# A minibinder interface on a DUF4286 domain-containing protein

The surface covered by the binder lay mainly on the β-strands of a DUF4286 domain-containing protein. It offered exposed backbone for strand pairing and a largely hydrophobic patch bordered by charged residues. The 94-residue minibinder met it with a strand, two helices and their adjoining loops.

Target sequence: MIIYNVTIQVDWSIHEDWLQWMNSVHIPETLNTGMFTHHRLVRLLEVEETDGPTYAVQYFTPTVFNYHQFKDNFSGYIRQKEIENWGDKMISFATVMQVVDEV

Starting binder sequence: GAAADALDGRVIEVLDNELNVRPGLSPRARRRARRLIYTVLELIIAAIVAGGRRKGLAPAKVRRRVERVRRKFEEKLDEFDREFAAADDDDDDD

The predicted pose of the binder on its target:
């Protein structure tokens, strides 16, 4: 299983609007690519929040092939929309992880 | 910790990293981005340690996984610092 984890620093000035946009626009668009089976959105606690809150959105897929299809065909377009809407007030760092432990 | 809970204590390997920012970040945005990379590194290290403990992995195996992740993040930080250090030559900030 692959986790496409995006950790996002959000400026306080856009927080409520950004969260609504994440839930109503960005997450649905990412899921509608068909490359991920589901998502989880969390706010990180016990981190520095002077500049704003920090969130992590996690998208799950069974194969690295699906992630590469997402990266090659969709991620650039999705990222461009982030920049157009929020500029520097939204900063994100993506980490692609493989779960190597099965229960 | 609370920071490790974001990853549910899973045993993971980091395959890739990517910073998603517009070109030409302001000095403030660059500091926020750099801090974000460190925040994520700390969270992932905590998750690797918690997952290894939960599954009873040998300490040496846990240390190797942590070292691989740290190296990947340090490489990304070096790339980030080189890209913006060239733009910062006339900037006297911290």
């Amino acid at each position: 299983m692959i986790i496409y984890n995006v950790t996002i620093q959000v400026d306080w000035s856009i927080h409520e609007d950004w969260l609504q946009w994440m839930n109503s626009v960005h997450i649905p668009e990412t899921l509608n690519t068909g490359m991920f089976t589901h998502h989880r959105l969390v706010r990180l606690l016990e981190v520095e929040e002077t500049d704003g809150p920090t969130y992590a959105v996690q998208y799950f897929t069974p194969t690295v092939f699906n992630y590469h299809q997402f990266k090659d065909n969709f991620s650039g377009y999705i990222r461009q929309k982030e920049i157009e809407n929020w500029g520097d007030k939204m900063i994100s760092f993506a980490t692609v992880m493989q779960v190597v432990d099965e229960v | 910790g609370a920071a490790a809970d974001a990853l549910d204590g899973r045993v993971i390997e980091v395959l890739d990293n990517e910073l998603n920012v517009r070109p030409g970040l302001s000095p403030r945005a660059r500091r926020r981005a750099r801090r974000l990379i460190y925040t994520v590194l700390e969270l992932i290290i905590a998750a690797i340690v918690a997952g290894g403990r939960r599954k009873g992995l040998a300490p040496a195996k846990v240390r190797r996984r942590v070292e691989r992740v740290r190296r990947k993040f340090e490489e990304k930080l070096d790339e980030f610092d080189r890209e913006f250090a060239a733009a910062d030559d006339d900037d006297d900030d911290d």

All structures and binding effects described here were predicted by computation, and none was measured. Each mutant was made from, and compared with, the best design so far, termed the incumbent.

## The helical face and the paired strand

The first mutant, R22N+I37L+F73Y, altered binder Arg22, which lay against target Ile83 and formed a salt bridge with Asp88, and binder Ile37 and Phe73, which both touched target Phe93. With these replacements in place, the target was predicted to be engaged worse than by the starting design. Both Phe93 contacts survived, and Asn22 and Tyr73 hydrogen-bonded to the target's Gly87 backbone and Thr95, respectively. Losing the Asp88 contact may have outweighed these gains.

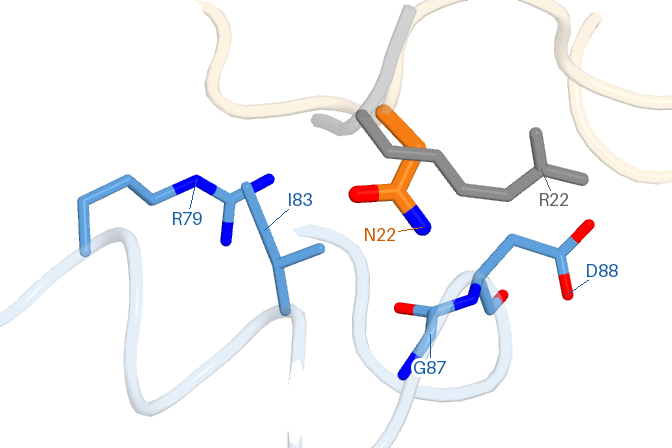
R22N beside target Ile83, Gly87 and Asp88, with the old side chain gray, the new one orange and target residues blue. In every panel, a dashed line is a polar contact in that particular model; a bond that most other predictions lack is treated as absent in the text.

In I12V+N17P+K55R+E74D, binder Ile12 had touched target Met97, Asn17 had met Phe93 and Thr95, and Lys55 had paired with Asp101; Glu74 had no steady partner. Predicted recognition of the target continued unaltered. Val12 added target Val99 and Arg55 preserved the salt bridge, perhaps offsetting hydrogen bonds lost at and beside Pro17.

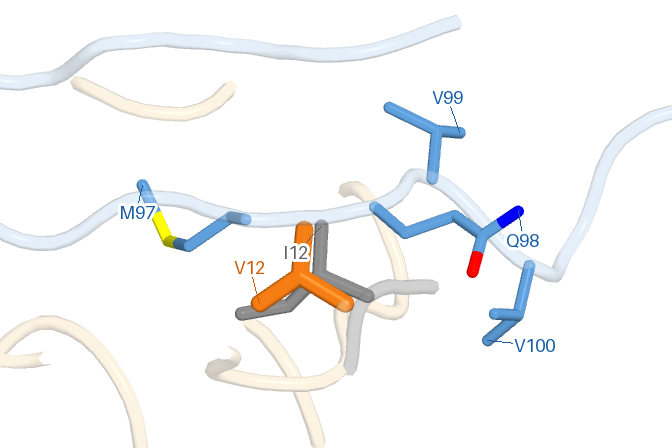
I12V with target Met97 and Val99.

L15M+V21F+R35V changed binder Leu15, which rested on target Val96 and Gln98, Val21, which grazed Ile83 and Ile91, and Arg35, which paired with Asp51. Placed in the incumbent, the set left modelled binding where it was. Met15 and Phe21 reached more target residues, including Val64 and Phe93 respectively, possibly balancing the lost salt bridge.

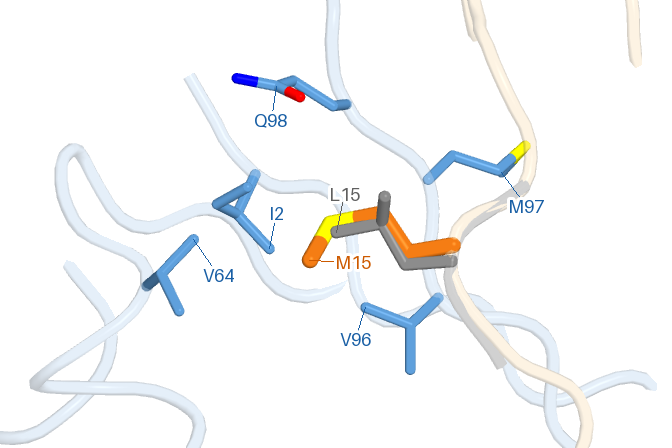
L15M with target Ile2, Val64, Val96 and Gln98.

L43I exchanged a binder helix residue touching target Leu44 for its isomer. The computed effect on binding was neutral. Isoleucine kept that contact, suggesting that either branching pattern fitted.

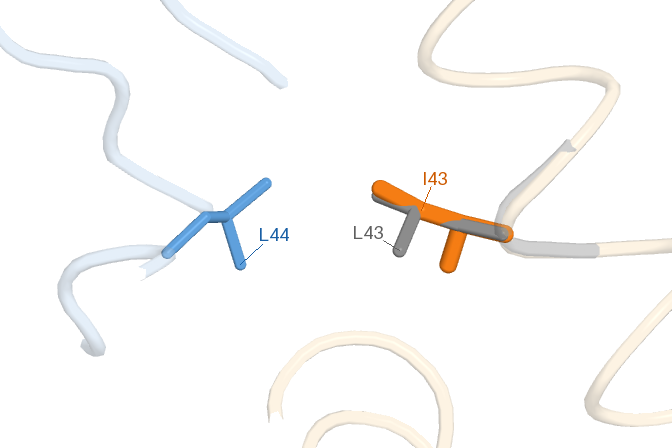
L43I with target Leu44.

A6L+N20E+F73R replaced binder Ala6, whose backbone bonded to target Arg40, Asn20, which hydrogen-bonded to Arg79 and Ser92, and Phe73, which lay on Phe93. The binder's predicted affinity fell. Leu6 added a backbone bond to target Gln58, but Glu20 lost its hydrogen bonds and sat near target Glu82, while Arg73 made no lasting contact. Charge repulsion and lost aromatic packing were both plausible causes.

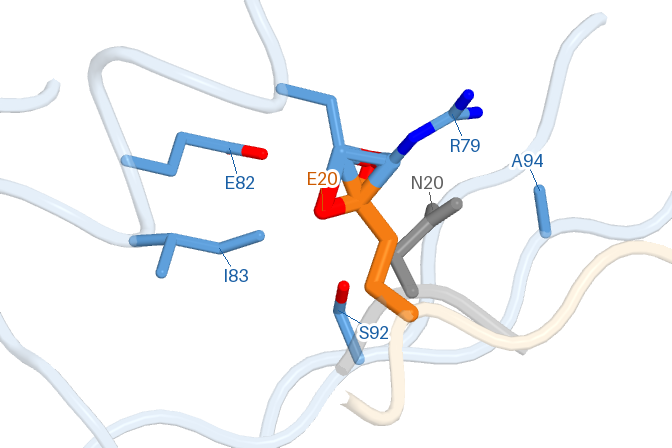
N20E with target Arg79, Glu82 and Ser92.

I44A shortened a binder helix residue that rested on target Thr95 and Met97. In the model, the target was engaged as well as by the incumbent. Alanine reached neither residue, so this packing appeared dispensable.

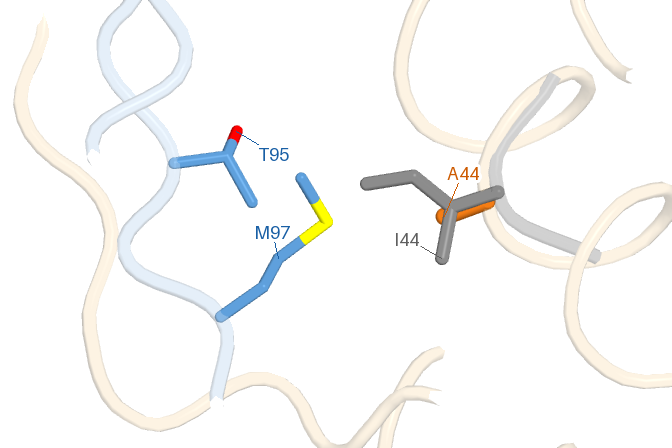
I44A with target Thr95 and Met97.

D16E+L19I+V21D+A33S altered binder Asp16, a partner of target Lys71 and Val96, Leu19, which touched Phe93, and Val21 and Ala33, both of which brushed Ile91. Recognition was expected to continue unaltered. Glu16 retained the salt bridge and backbone bond, Ile19 loosened its contact, Asp21 had none and Ser33 remained marginal. Conserved charge and pairing at position 16 may explain part of this tolerance.

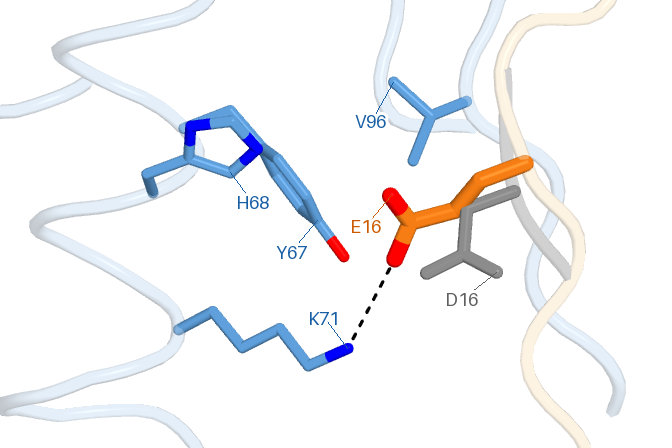
D16E with target Lys71 and Val96.

## The flanking loops and nearby packing

L7I concerned a binder loop residue lying against target Met97. It left predicted binding where it was. Isoleucine met the same methionine, presumably supplying a similar hydrophobic surface.

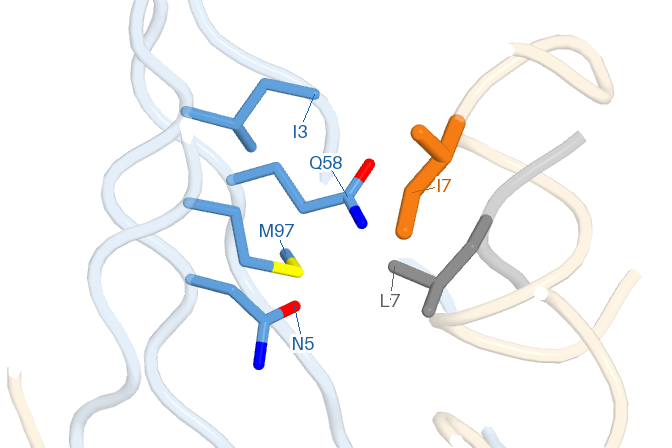
L7I with target Ile3, Gln58 and Met97.

L43F enlarged the binder side chain that faced target Leu44. Its effect on modelled binding was neutral. The ring left Leu44 and only skimmed target Asn5, Thr7 and Gln58, which implied that the original contact contributed little.

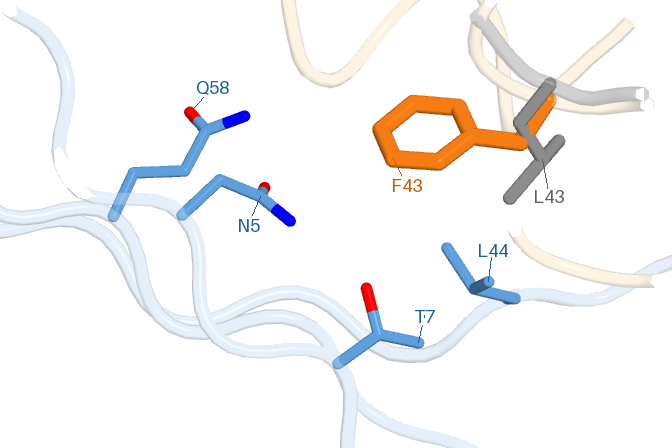
L43F with target Asn5, Thr7, Leu44 and Gln58.

D8Y replaced the binder aspartate that paired with target Arg40. Computed affinity held steady. Tyrosine found no stable partner, so the salt bridge was probably worth little, as is common where water competes for the charges.

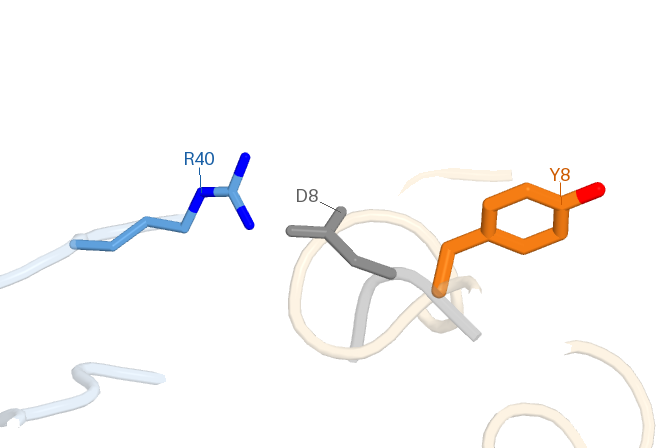
D8Y with target Arg40.

R22F, made in the still unchanged starting design, replaced the binder arginine that met target Ile83 and Asp88. The target was predicted to be engaged better, and this mutant became the incumbent. Phe22 gave up the salt bridge but lay across target Ile83, Gly87 and Asp88, while binder Glu18 gained a hydrogen bond to target Tyr67. A flat ring apparently suited this site better than a flexible, charged chain.

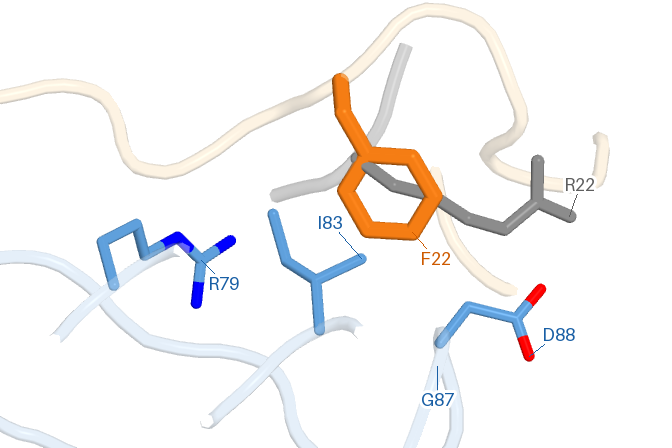
R22F with target Ile83, Gly87 and Asp88.

G1S+L7F+V11L changed binder Gly1, which had no steady partner, Leu7, now only grazing target Ile3 and Met97, and Val11, backbone-bonded to target Val100. The set shifted predicted binding favorably and was carried forward. Phe7 settled against target Gln58 and Met97, and Leu11 added packing on target Val100 and Asp101 and a backbone bond to the latter; Ser1 remained free. Fuller packing probably helped, although no replacement could be credited individually.

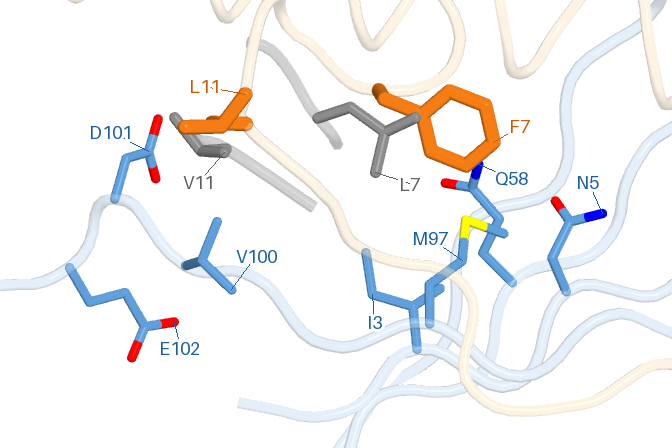
V11L and L7F with target Gln58, Met97, Val100 and Asp101.

## The ends of the paired strand

In D5S+I12S+F22Q+R35E, binder Asp5 had brushed target Arg40, Ile12 had touched Met97, Phe22 had covered Ile83, Gly87 and Asp88, and Arg35 had paired with Asp51. The computed effect on binding was detrimental. Both serines kept their neighbors, but Gln22 retained only Ile83 and Glu35 had no partner. Reduced hydrophobic surface, or an acid placed near target Asp51, could have been responsible.

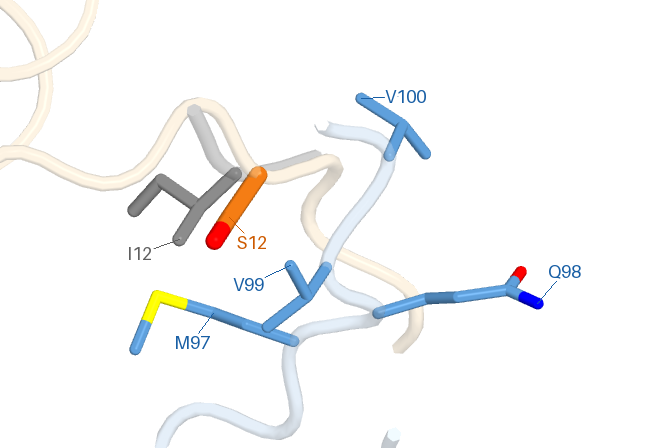
I12S with target Met97 and Val99.

A6P+N17M+A58P replaced binder Ala6, then backbone-bonded to target Gln58, Asn17, which met Phe93 and Thr95, and Ala58, which lacked a steady contact. Affinity was predicted to hold steady, and the incumbent was retained. The Pro6 backbone bonded to target Arg40 as well as Gln58, whereas Met17 exchanged the Thr95 hydrogen bond for packing. Gains and losses may have cancelled.

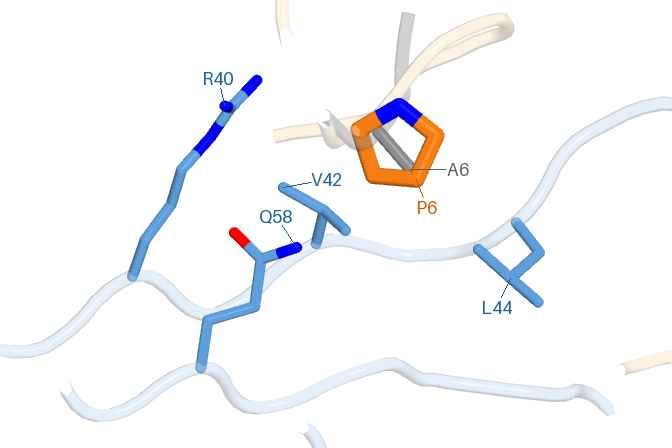
A6P with target Arg40, Leu44 and Gln58.

A6P+I12L+F22H+L25M altered binder Ala6 at target Gln58, Ile12 at Met97, Phe22 at Ile83, Gly87 and Asp88, and Leu25 at Asp88. In the model, the target was engaged better than by the incumbent, and all four replacements were kept. Pro6 added target Arg40 and Leu44, and Leu12 added Val99, although His22 held only Ile83 and Met25 made glancing contacts. Binder Arg32 also gained salt bridges to target Asp11 and Asp51. Because A6P had already appeared in a neutral mutant, the benefit may have depended on the combination.

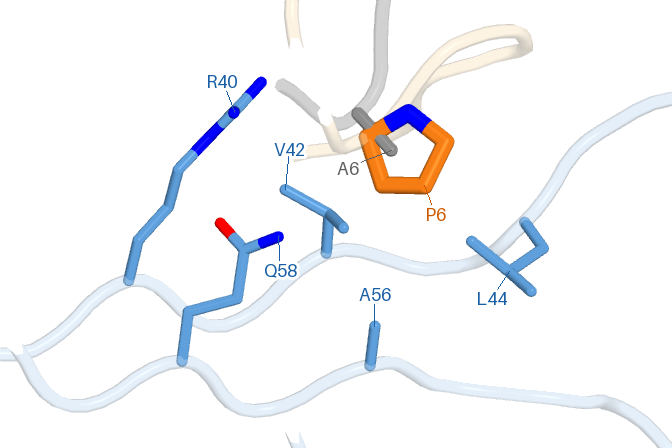
A6P with target Arg40, Val42, Leu44 and Gln58.

A4Q+L12I+N17E+N20Q changed binder Ala4, which skimmed target Leu45, Leu12, which lay on Met97 and Val99, Asn17, hydrogen-bonded to Thr95, and Asn20, hydrogen-bonded to Arg79, Glu82 and Ser92. Predicted recognition deteriorated. Gln4 gained contacts with target Leu44 and Leu45, but Ile12 lost Val99, and neither Glu17 nor Gln20 reproduced the asparagine hydrogen bonds. As with N20E, the longer side chain at position 20 may have misplaced its polar group.

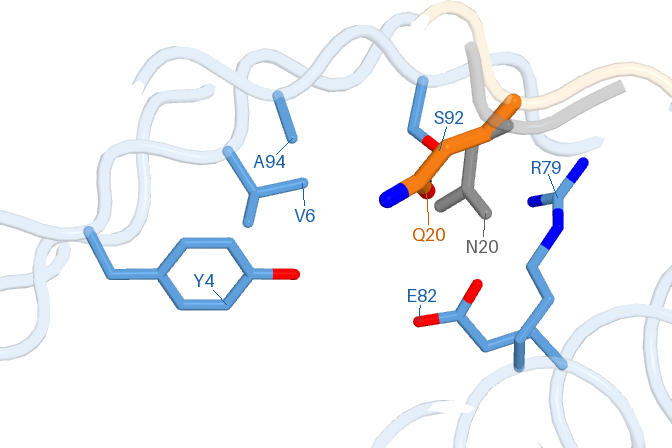
N20Q with target Arg79, Glu82 and Ser92.

## The interface as a whole

The best design carried G1S+A6P+L7F+V11L+I12L+R22H+L25M. It was predicted to bind far better than the starting design, through a confidently modelled interface.

Final binder sequence: SAAADPFDGRLLEVLDNELNVHPGMSPRARRRARRLIYTVLELIIAAIVAGGRRKGLAPAKVRRRVERVRRKFEEKLDEFDREFAAADDDDDDD

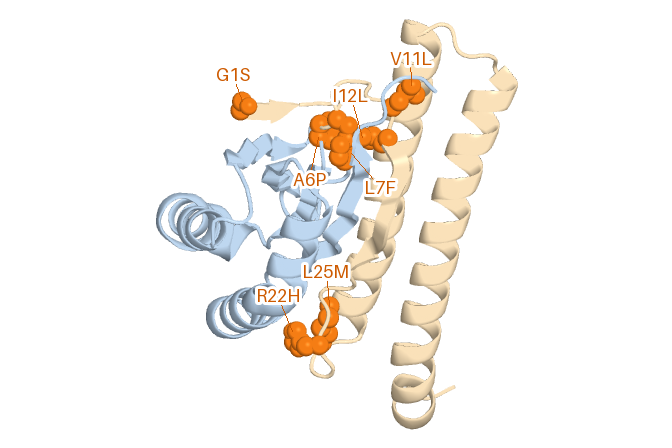
The final complex, with the target pale blue, the binder pale orange and side chains that differ from the start as orange spheres.

The predictions favored a binder whose backbone at positions 11 to 18 paired with the target between Ala94 and Val100, with hydrophobic residues at binder positions 19, 37, 40 and 73 gathered around target Phe93. Near target Met97 they favored bulky nonpolar side chains, namely binder Phe7 and Leu12, flanked by Pro6 and Leu11, although all of these arrived in groups. Binder position 22 appeared to prefer a ring against target Ile83, with phenylalanine giving the only gain traced to a single replacement. The favored polar contacts included the short amide of binder Asn20 among target Arg79, Glu82 and Ser92, and helix arginines facing target Asp11 and Asp51.

Binder positions 8, 43 and 44 tolerated the loss of their contacts. The changes to avoid, each seen only alongside others, were lengthening or charging binder Asn20, placing an amide at position 22, and exchanging Phe73 for a more polar residue.